User: The target is a PIN domain-containing protein from Actinomycetota, possibly just one domain of it. Where does my 70-residue minibinder sit on it?

Target: MTAGPLLLYLDQNYLSGIAKGKPAFRELEPVLRAAVAAGAVAVPESAVHHAESAPRPDLGLLELLRELSGGLRLPDEPDAAGRAIVRRLQSTIAAEHPGRQARPGDRADLRALAVALPRCRLVTCDAFMADVVRRTRLDLRHRAELYTGRRADVHRLRERLAALAPESARW

Starting binder: MSSYTIVKVKIKDGSLPPFTYVVVLFPDGTAVVFPVPREEEPSEETRRRVRRRLRRIVRRLLRRYRRRLR

Co-folded model of the target and the binder:
Amino acid sequence: MTAGPLLLYLDQNYLSGIAKGKPAFRELEPVLRAAVAAGAVAVPESAVHHAESAPRPDLGLLELLRELSGGLRLPDEPDAAGRAIVRRLQSTIAAEHPGRQARPGDRADLRALAVALPRCRLVTCDAFMADVVRRTRLDLRHRAELYTGRRADVHRLRERLAALAPESARW
Amino acid sequence: MSSYTIVKVKIKDGSLPPFTYVVVLFPDGTAVVFPVPREEEPSEETRRRVRRRLRRIVRRLLRRYRRRLR
């Protein structure tokens, strides 16, 4: 009995970077596609992806995501654990960033994390949210590894995926 | 856009189900090789034998790929 694939949540920023061929994302894409094709990694879709792509369908991000996911989806709504994640993150933001104005991106990030953190081993999100998740230790509680859109993190994700292929560095 | 190619390699060893690998070939002569999971682990001897064959195949694919880029 083999272990199932590692689940990787890719946020819209990662999908956009891959689609546009941005430097670090250009190097990530082939490794990601191979890991998916081999069944080492699975990239699920979420309701957040659909909502965020609706204003700009011409960018082709849902098509790219469907290629990676093969139609695999996360639940549309959070369960109790996901709702607790949102409450904990919102409380921490309010306590530690009281002057911060809520942005539409914040709501989308919270909704994504609510379904992704309990289910995905690898999660991408923006740097602000990643910091809040780490401060709450919710990444540790849910055994999730976080990656931001910073170039170093994109490279780190590439290396993480390549490590699932133990013979890759020896050829 | 970055240059690469992805190929699937199948290696048959005796009566066992084929060993399948997804291989990414890069122009710089490196490769990333993902084994497709198997339901049962092969013996260590079989694993070593298949791996030796895989290495030869990947090196040949890299040489062929790099020649096409010229």

Expert: Its three strands lie against a helical patch that includes target Pro30, Ala34, Ala38 and Leu161, while its helix meets the target's tail at Trp171. All structures and binding outcomes here are predictions from modelled interfaces, not measurements.

User: Is it true, as my colleague thinks, that changing binder Arg38 to Thr weakens binding?

Expert: No, predicted binding is comparable. This loop arginine only grazes target Thr2, and threonine makes no lasting contact, so little seems at stake. The starting binder remains the parent sequence.

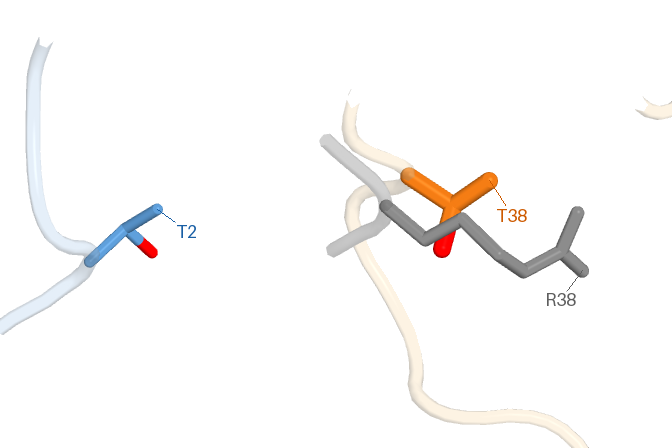
Arg38 to Thr near target Thr2, with the old side chain gray, the new one orange and target residues blue. In every panel, a dashed line is a polar contact in that particular model; the text follows the consensus of the predictions, so the two can differ.

User: Would Phe34 to Tyr in the binder leave binding unaffected?

Expert: No, predicted binding drops, so phenylalanine stays. From the third strand, it nestles among target Val31, Ala34, Ala35, Ala38, Leu161, Leu164 and Ala165. Tyrosine adds a hydrogen bond to the Leu161 backbone but loses Val31, suggesting that its hydroxyl fits this nonpolar pocket awkwardly.

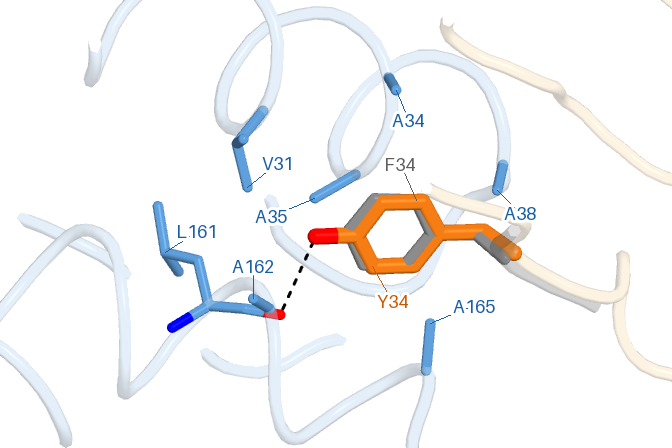
Phe34 to Tyr among target Val31, Ala34, Ala38 and Leu161.

User: What consequence does Phe34 to Met have?

Expert: Predicted binding becomes weaker, and the change is dropped. This design has no reliable placement on the target, so its contacts are unknown. A flexible chain may fill the pocket less well than a ring.

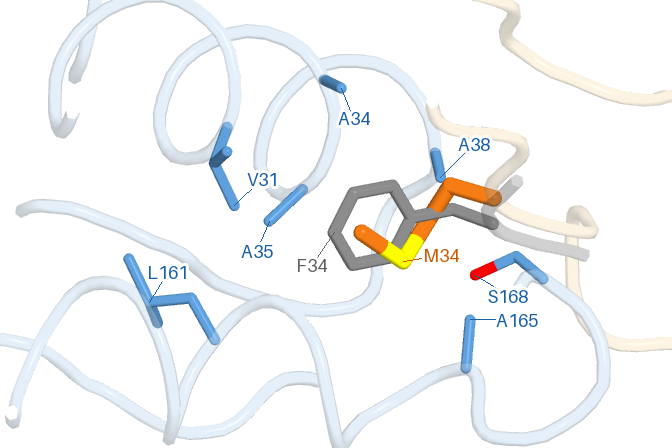
Phe34 to Met near target Val31, Ala35 and Leu161.

User: My colleague thinks the Val32 to Ile design binds more poorly than the parent sequence. Do you agree?

Expert: No, it is predicted to bind more strongly, and becomes the parent sequence. On the third strand, valine rests against target Ser168, whereas isoleucine brushes Val31, Arg158, Ala162 and Ala165. The extra carbon may fill a gap, though such light contacts leave the reason uncertain.

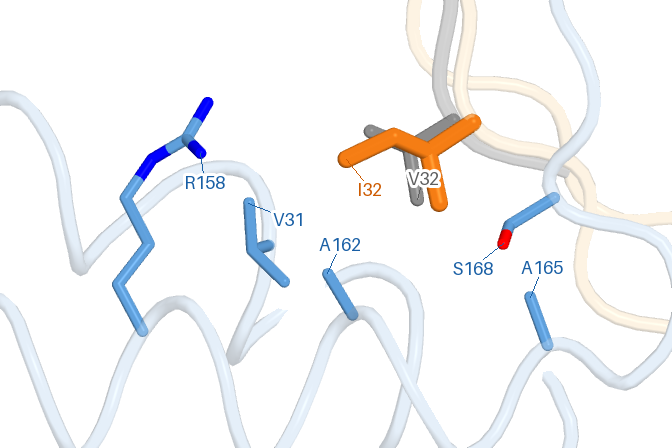
Val32 to Ile with target Val31, Arg158, Ala162, Ala165 and Ser168.

User: Is binding unaffected by Phe34 to Gln?

Expert: No, predicted binding falls steeply, and phenylalanine is retained. No dependable bound arrangement emerges, plausibly because a polar amide is costly to bury among the alanines and leucines that surround the ring.

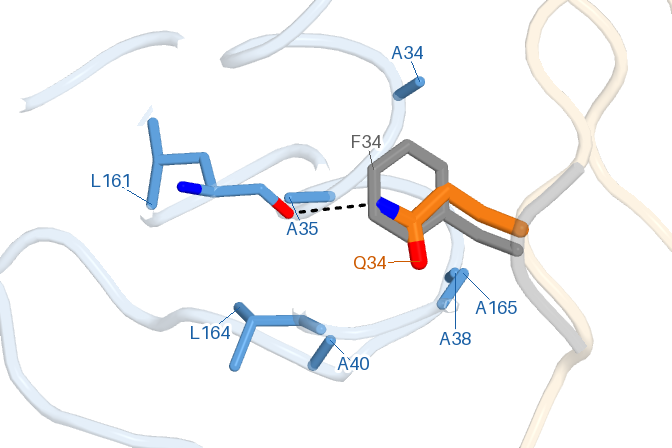
Phe34 to Gln near target Ala34, Ala38, Leu161 and Leu164.

User: What does Ile6 to Trp do to binding?

Expert: It becomes far weaker in the prediction, so Ile6 stays. This first-strand residue lies against target Arg33 and Ala34. With tryptophan the binder cannot be placed with confidence, perhaps because the double ring is too bulky.

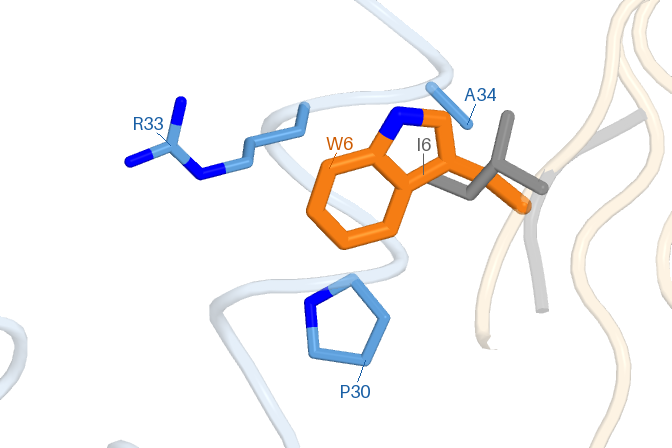
Ile6 to Trp beside target Pro30, Arg33 and Ala34.

User: Does Arg55 to Glu weaken binding, as my colleague suspects?

Expert: No, predicted binding is comparable, and the parent sequence stands. Either side chain leans from the binder's helix onto target Trp171, so the contact probably depends more on the carbon chain than on charge.

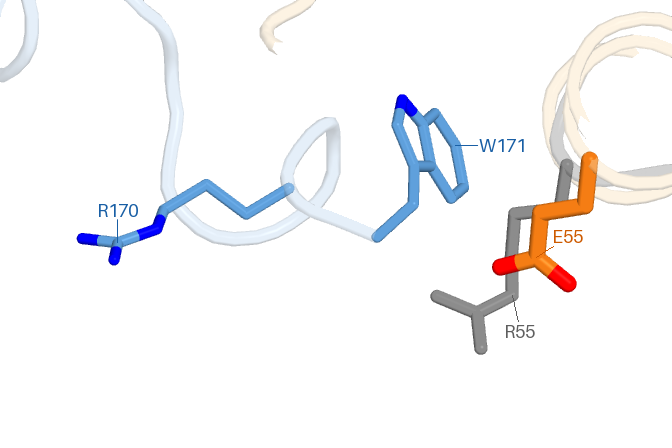
Arg55 to Glu with target Arg170 and Trp171.

User: Would binding stay the same with Phe34 to Ala?

Expert: No, it is predicted to drop sharply, and the change is set aside. The binder's position becomes uncertain. A lone methyl group presumably leaves most of the ring's pocket empty.

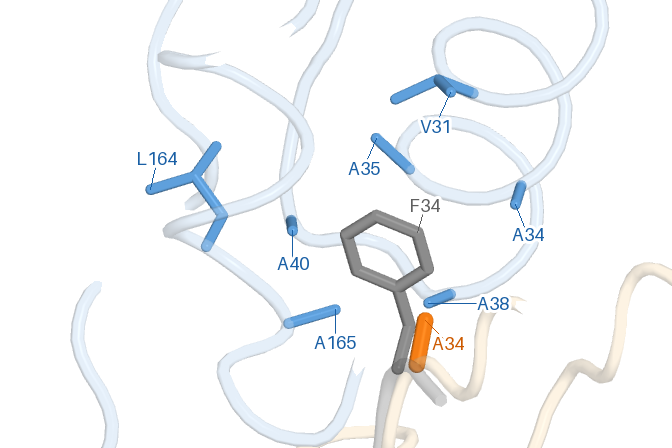
Phe34 to Ala near target Val31, Ala35, Ala38 and Leu164.

User: What effect does Thr5 to Val have?

Expert: Predicted binding becomes stronger, and Val5 joins Ile32 in the parent sequence. Neither threonine nor valine steadily touches the target, so contacts do not explain the gain. Valine may stabilize the first strand within the binder's fold.

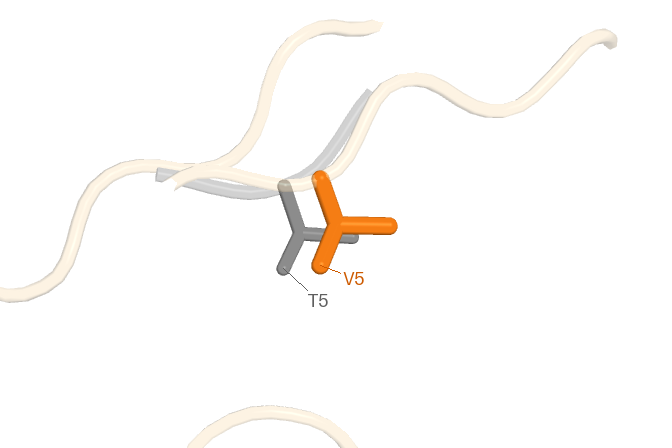
Thr5 to Val, with no target residue close enough to draw.

User: My colleague expects poorer binding from Val33 to Glu. What is your view?

Expert: Yes, predicted binding is far poorer, so the change is not kept. Like valine, glutamate touches target Trp171 from the third strand, and it adds a hydrogen bond to it. Elsewhere, however, binder Ile6 loses target Arg33 and Ala34, and binder Tyr4 shifts from target Pro30 to Arg33. A charge here may push the whole sheet out of position.

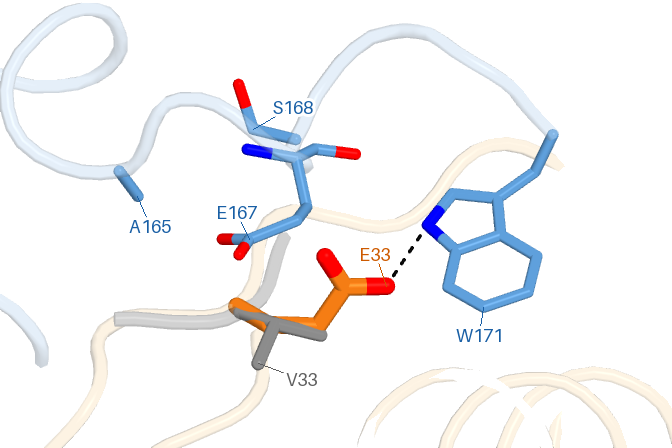
Val33 to Glu with target Ala165, Glu167, Ser168 and Trp171.

User: Does Met1 to Ser in the binder leave binding as it is?

Expert: No, predicted binding drops, and methionine stays. Both residues merely skim target Arg26 from the binder's tip. Binder Val24 loses target Ala34, hinting at a small shift, but the cause is unclear.

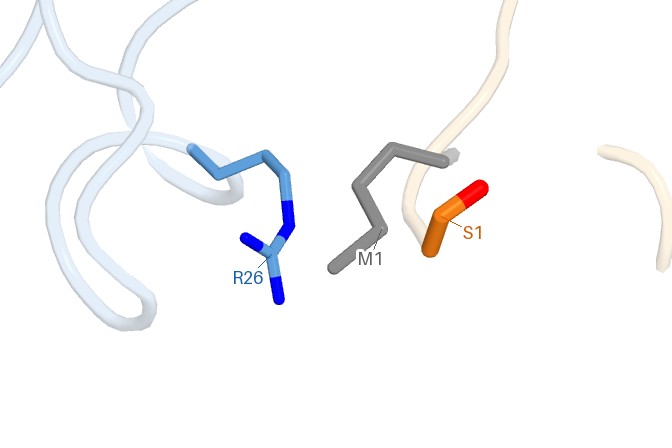
Met1 to Ser beside target Arg26.

User: How does Tyr4 to Glu affect binding?

Expert: Modelled binding becomes weaker, so tyrosine remains. Its ring, on a loop, covers target Pro30, while glutamate finds no stable partner. Binder Ile6 also slides from target Arg33 and Ala34 to Pro30. An aromatic face likely suits proline better than a charge does.

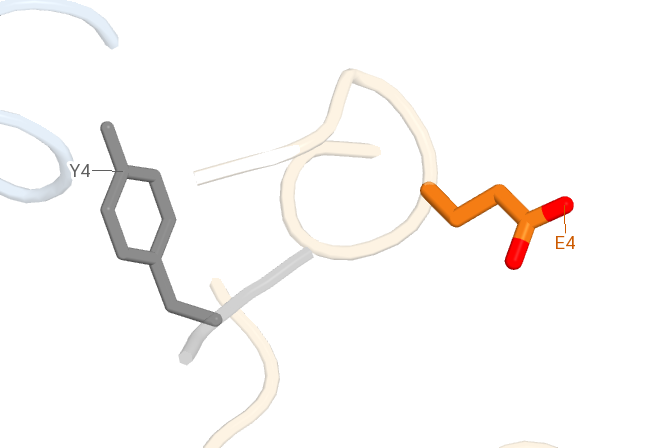
Tyr4 to Glu, with the old binder laid onto the new pose and no target residue near enough to draw.

User: Is my colleague correct that Ile6 to Ala reduces binding?

Expert: Yes, the predicted loss is large, and isoleucine is kept. Alanine no longer reaches target Arg33 or Ala34. Binder Val24 also leaves Ala34, and binder Arg51 loses its salt bridge to target Glu167. Together with tryptophan, this suggests that the position needs a medium-sized side chain.

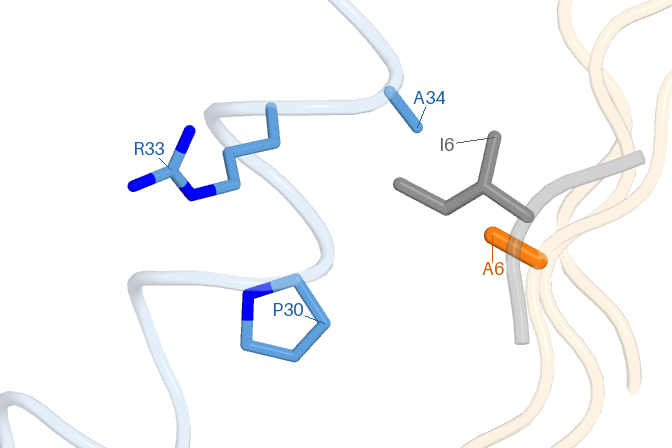
Ile6 to Ala with target Pro30, Arg33 and Ala34.

User: Is it true that Ile32 to Gln makes no difference?

Expert: No, predicted binding declines, so Ile32 stays. Glutamine trades several light contacts for packing against target Ala162 and hydrogen bonds to its backbone and to Ser168. These may not repay the cost of stripping water from the amide.

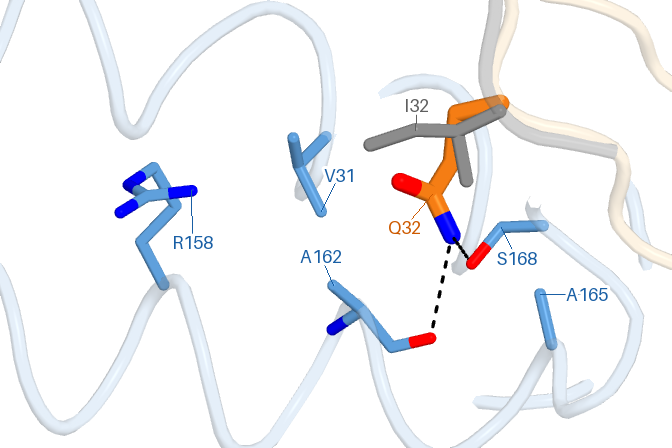
Ile32 to Gln with target Val31, Ala162, Ala165 and Ser168.

User: What follows from Val33 to Ala?

Expert: Predicted binding becomes stronger, and Ala33 enters the parent sequence. It still touches target Trp171 and now forms a backbone-to-backbone hydrogen bond with target Ala169. Binder Thr30 gains target Trp171, and binder Ile32 gains Arg170. The smaller side chain seems to let the tail settle along the strand. Meanwhile, binder Phe34 exchanges target Ala38 for Ala162, and binder Arg51 loses its salt bridge.

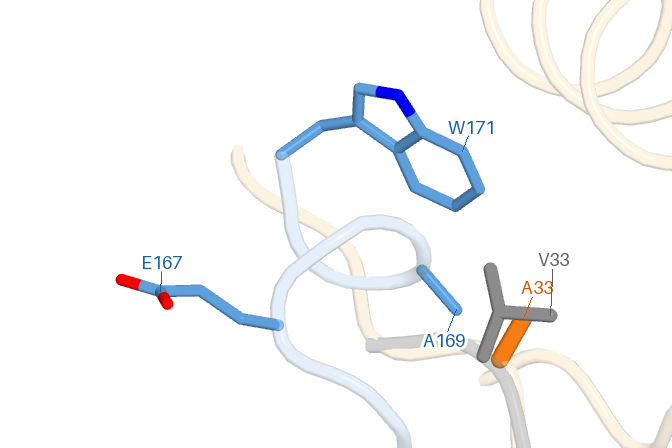
Val33 to Ala with target Glu167, Ala169 and Trp171.

User: My colleague believes the Val58 to Phe design binds less well. Does it?

Expert: Yes, in the prediction, so valine stays. Both residues meet target Trp171 from the binder's helix, and binder Phe34 regains target Ala38. The contacts offer no clear explanation, though the larger ring may crowd the tryptophan.

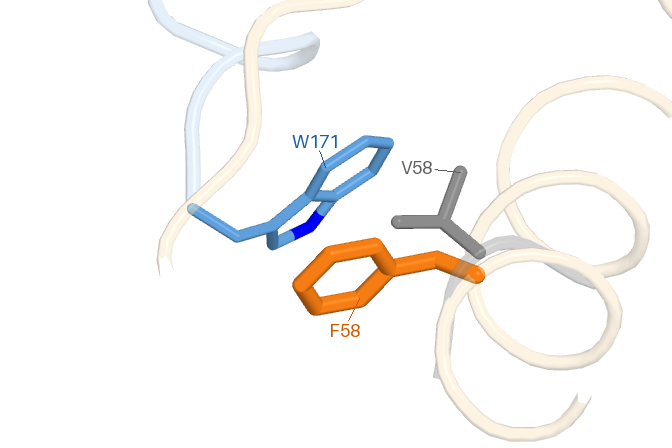
Val58 to Phe beside target Trp171.

User: Would Glu41 to Asp leave binding unaffected?

Expert: Yes, predicted binding is essentially unaffected, and the parent sequence stands. This loop position keeps its charge, and neither residue has a persistent target contact.

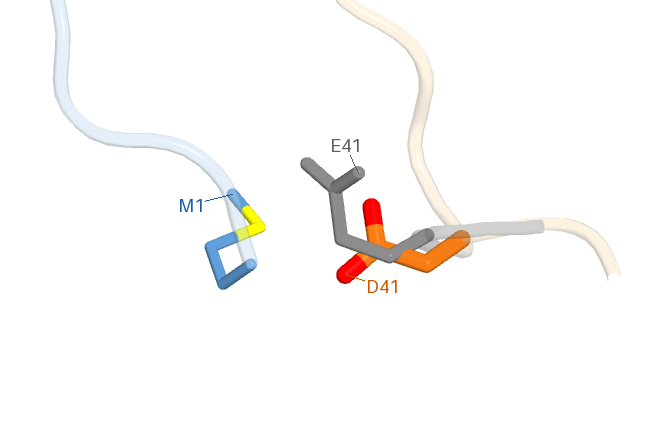
Glu41 to Asp near target Met1.

User: What consequence does Arg55 to Glu have now that Val5 and Ala33 are present?

Expert: Essentially none is predicted, and arginine stays. Both residues again rest against target Trp171, consistent with charge mattering little here.

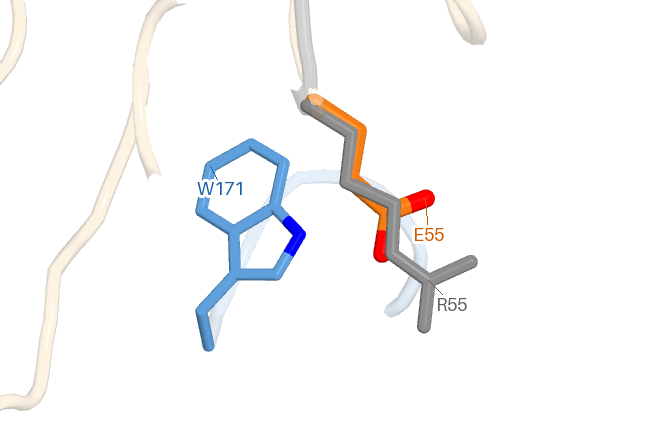
Arg55 to Glu beside target Trp171.

User: Which design is best overall?

Expert: The one combining Val32 to Ile, Thr5 to Val and Val33 to Ala. It is predicted to bind far better than the starting binder, with a confidently modelled interface.

Final binder: MSSYVIVKVKIKDGSLPPFTYVVVLFPDGTAIAFPVPREEEPSEETRRRVRRRLRRIVRRLLRRYRRRLR

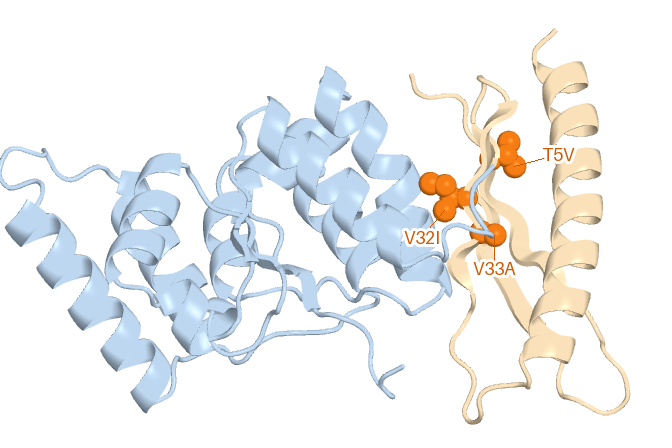
The whole final complex, with the target pale blue, the binder pale orange and side chains that differ from the start as orange spheres.

User: What does this target want from a binder?

Expert: The predictions favor a closely fitted, nonpolar sheet against the target's helices. Binder Phe34 fills the alanine- and leucine-lined pocket, where it outperforms tyrosine, methionine and especially glutamine or alanine. Medium-sized Ile6 suits target Arg33 and Ala34, aromatic Tyr4 covers target Pro30, and isoleucine is preferred to valine or glutamine at binder position 32.

Along the target's tail, they favor a small alanine at binder position 33, apparently allowing backbone pairing, with binder Leu54, Arg55 and a compact Val58 around target Trp171. Binder Val5 and Met1 are also preferred, for less evident reasons, while positions 38, 41 and 55 tolerate the replacements tried.

They disfavor glutamate at binder positions 4 and 33, extra bulk at 6 and 58, and trimming 6 or 34 to alanine. A new side-chain hydrogen bond is no assurance of a gain, since those introduced at 32, 33 and 34 all come with weaker predicted binding.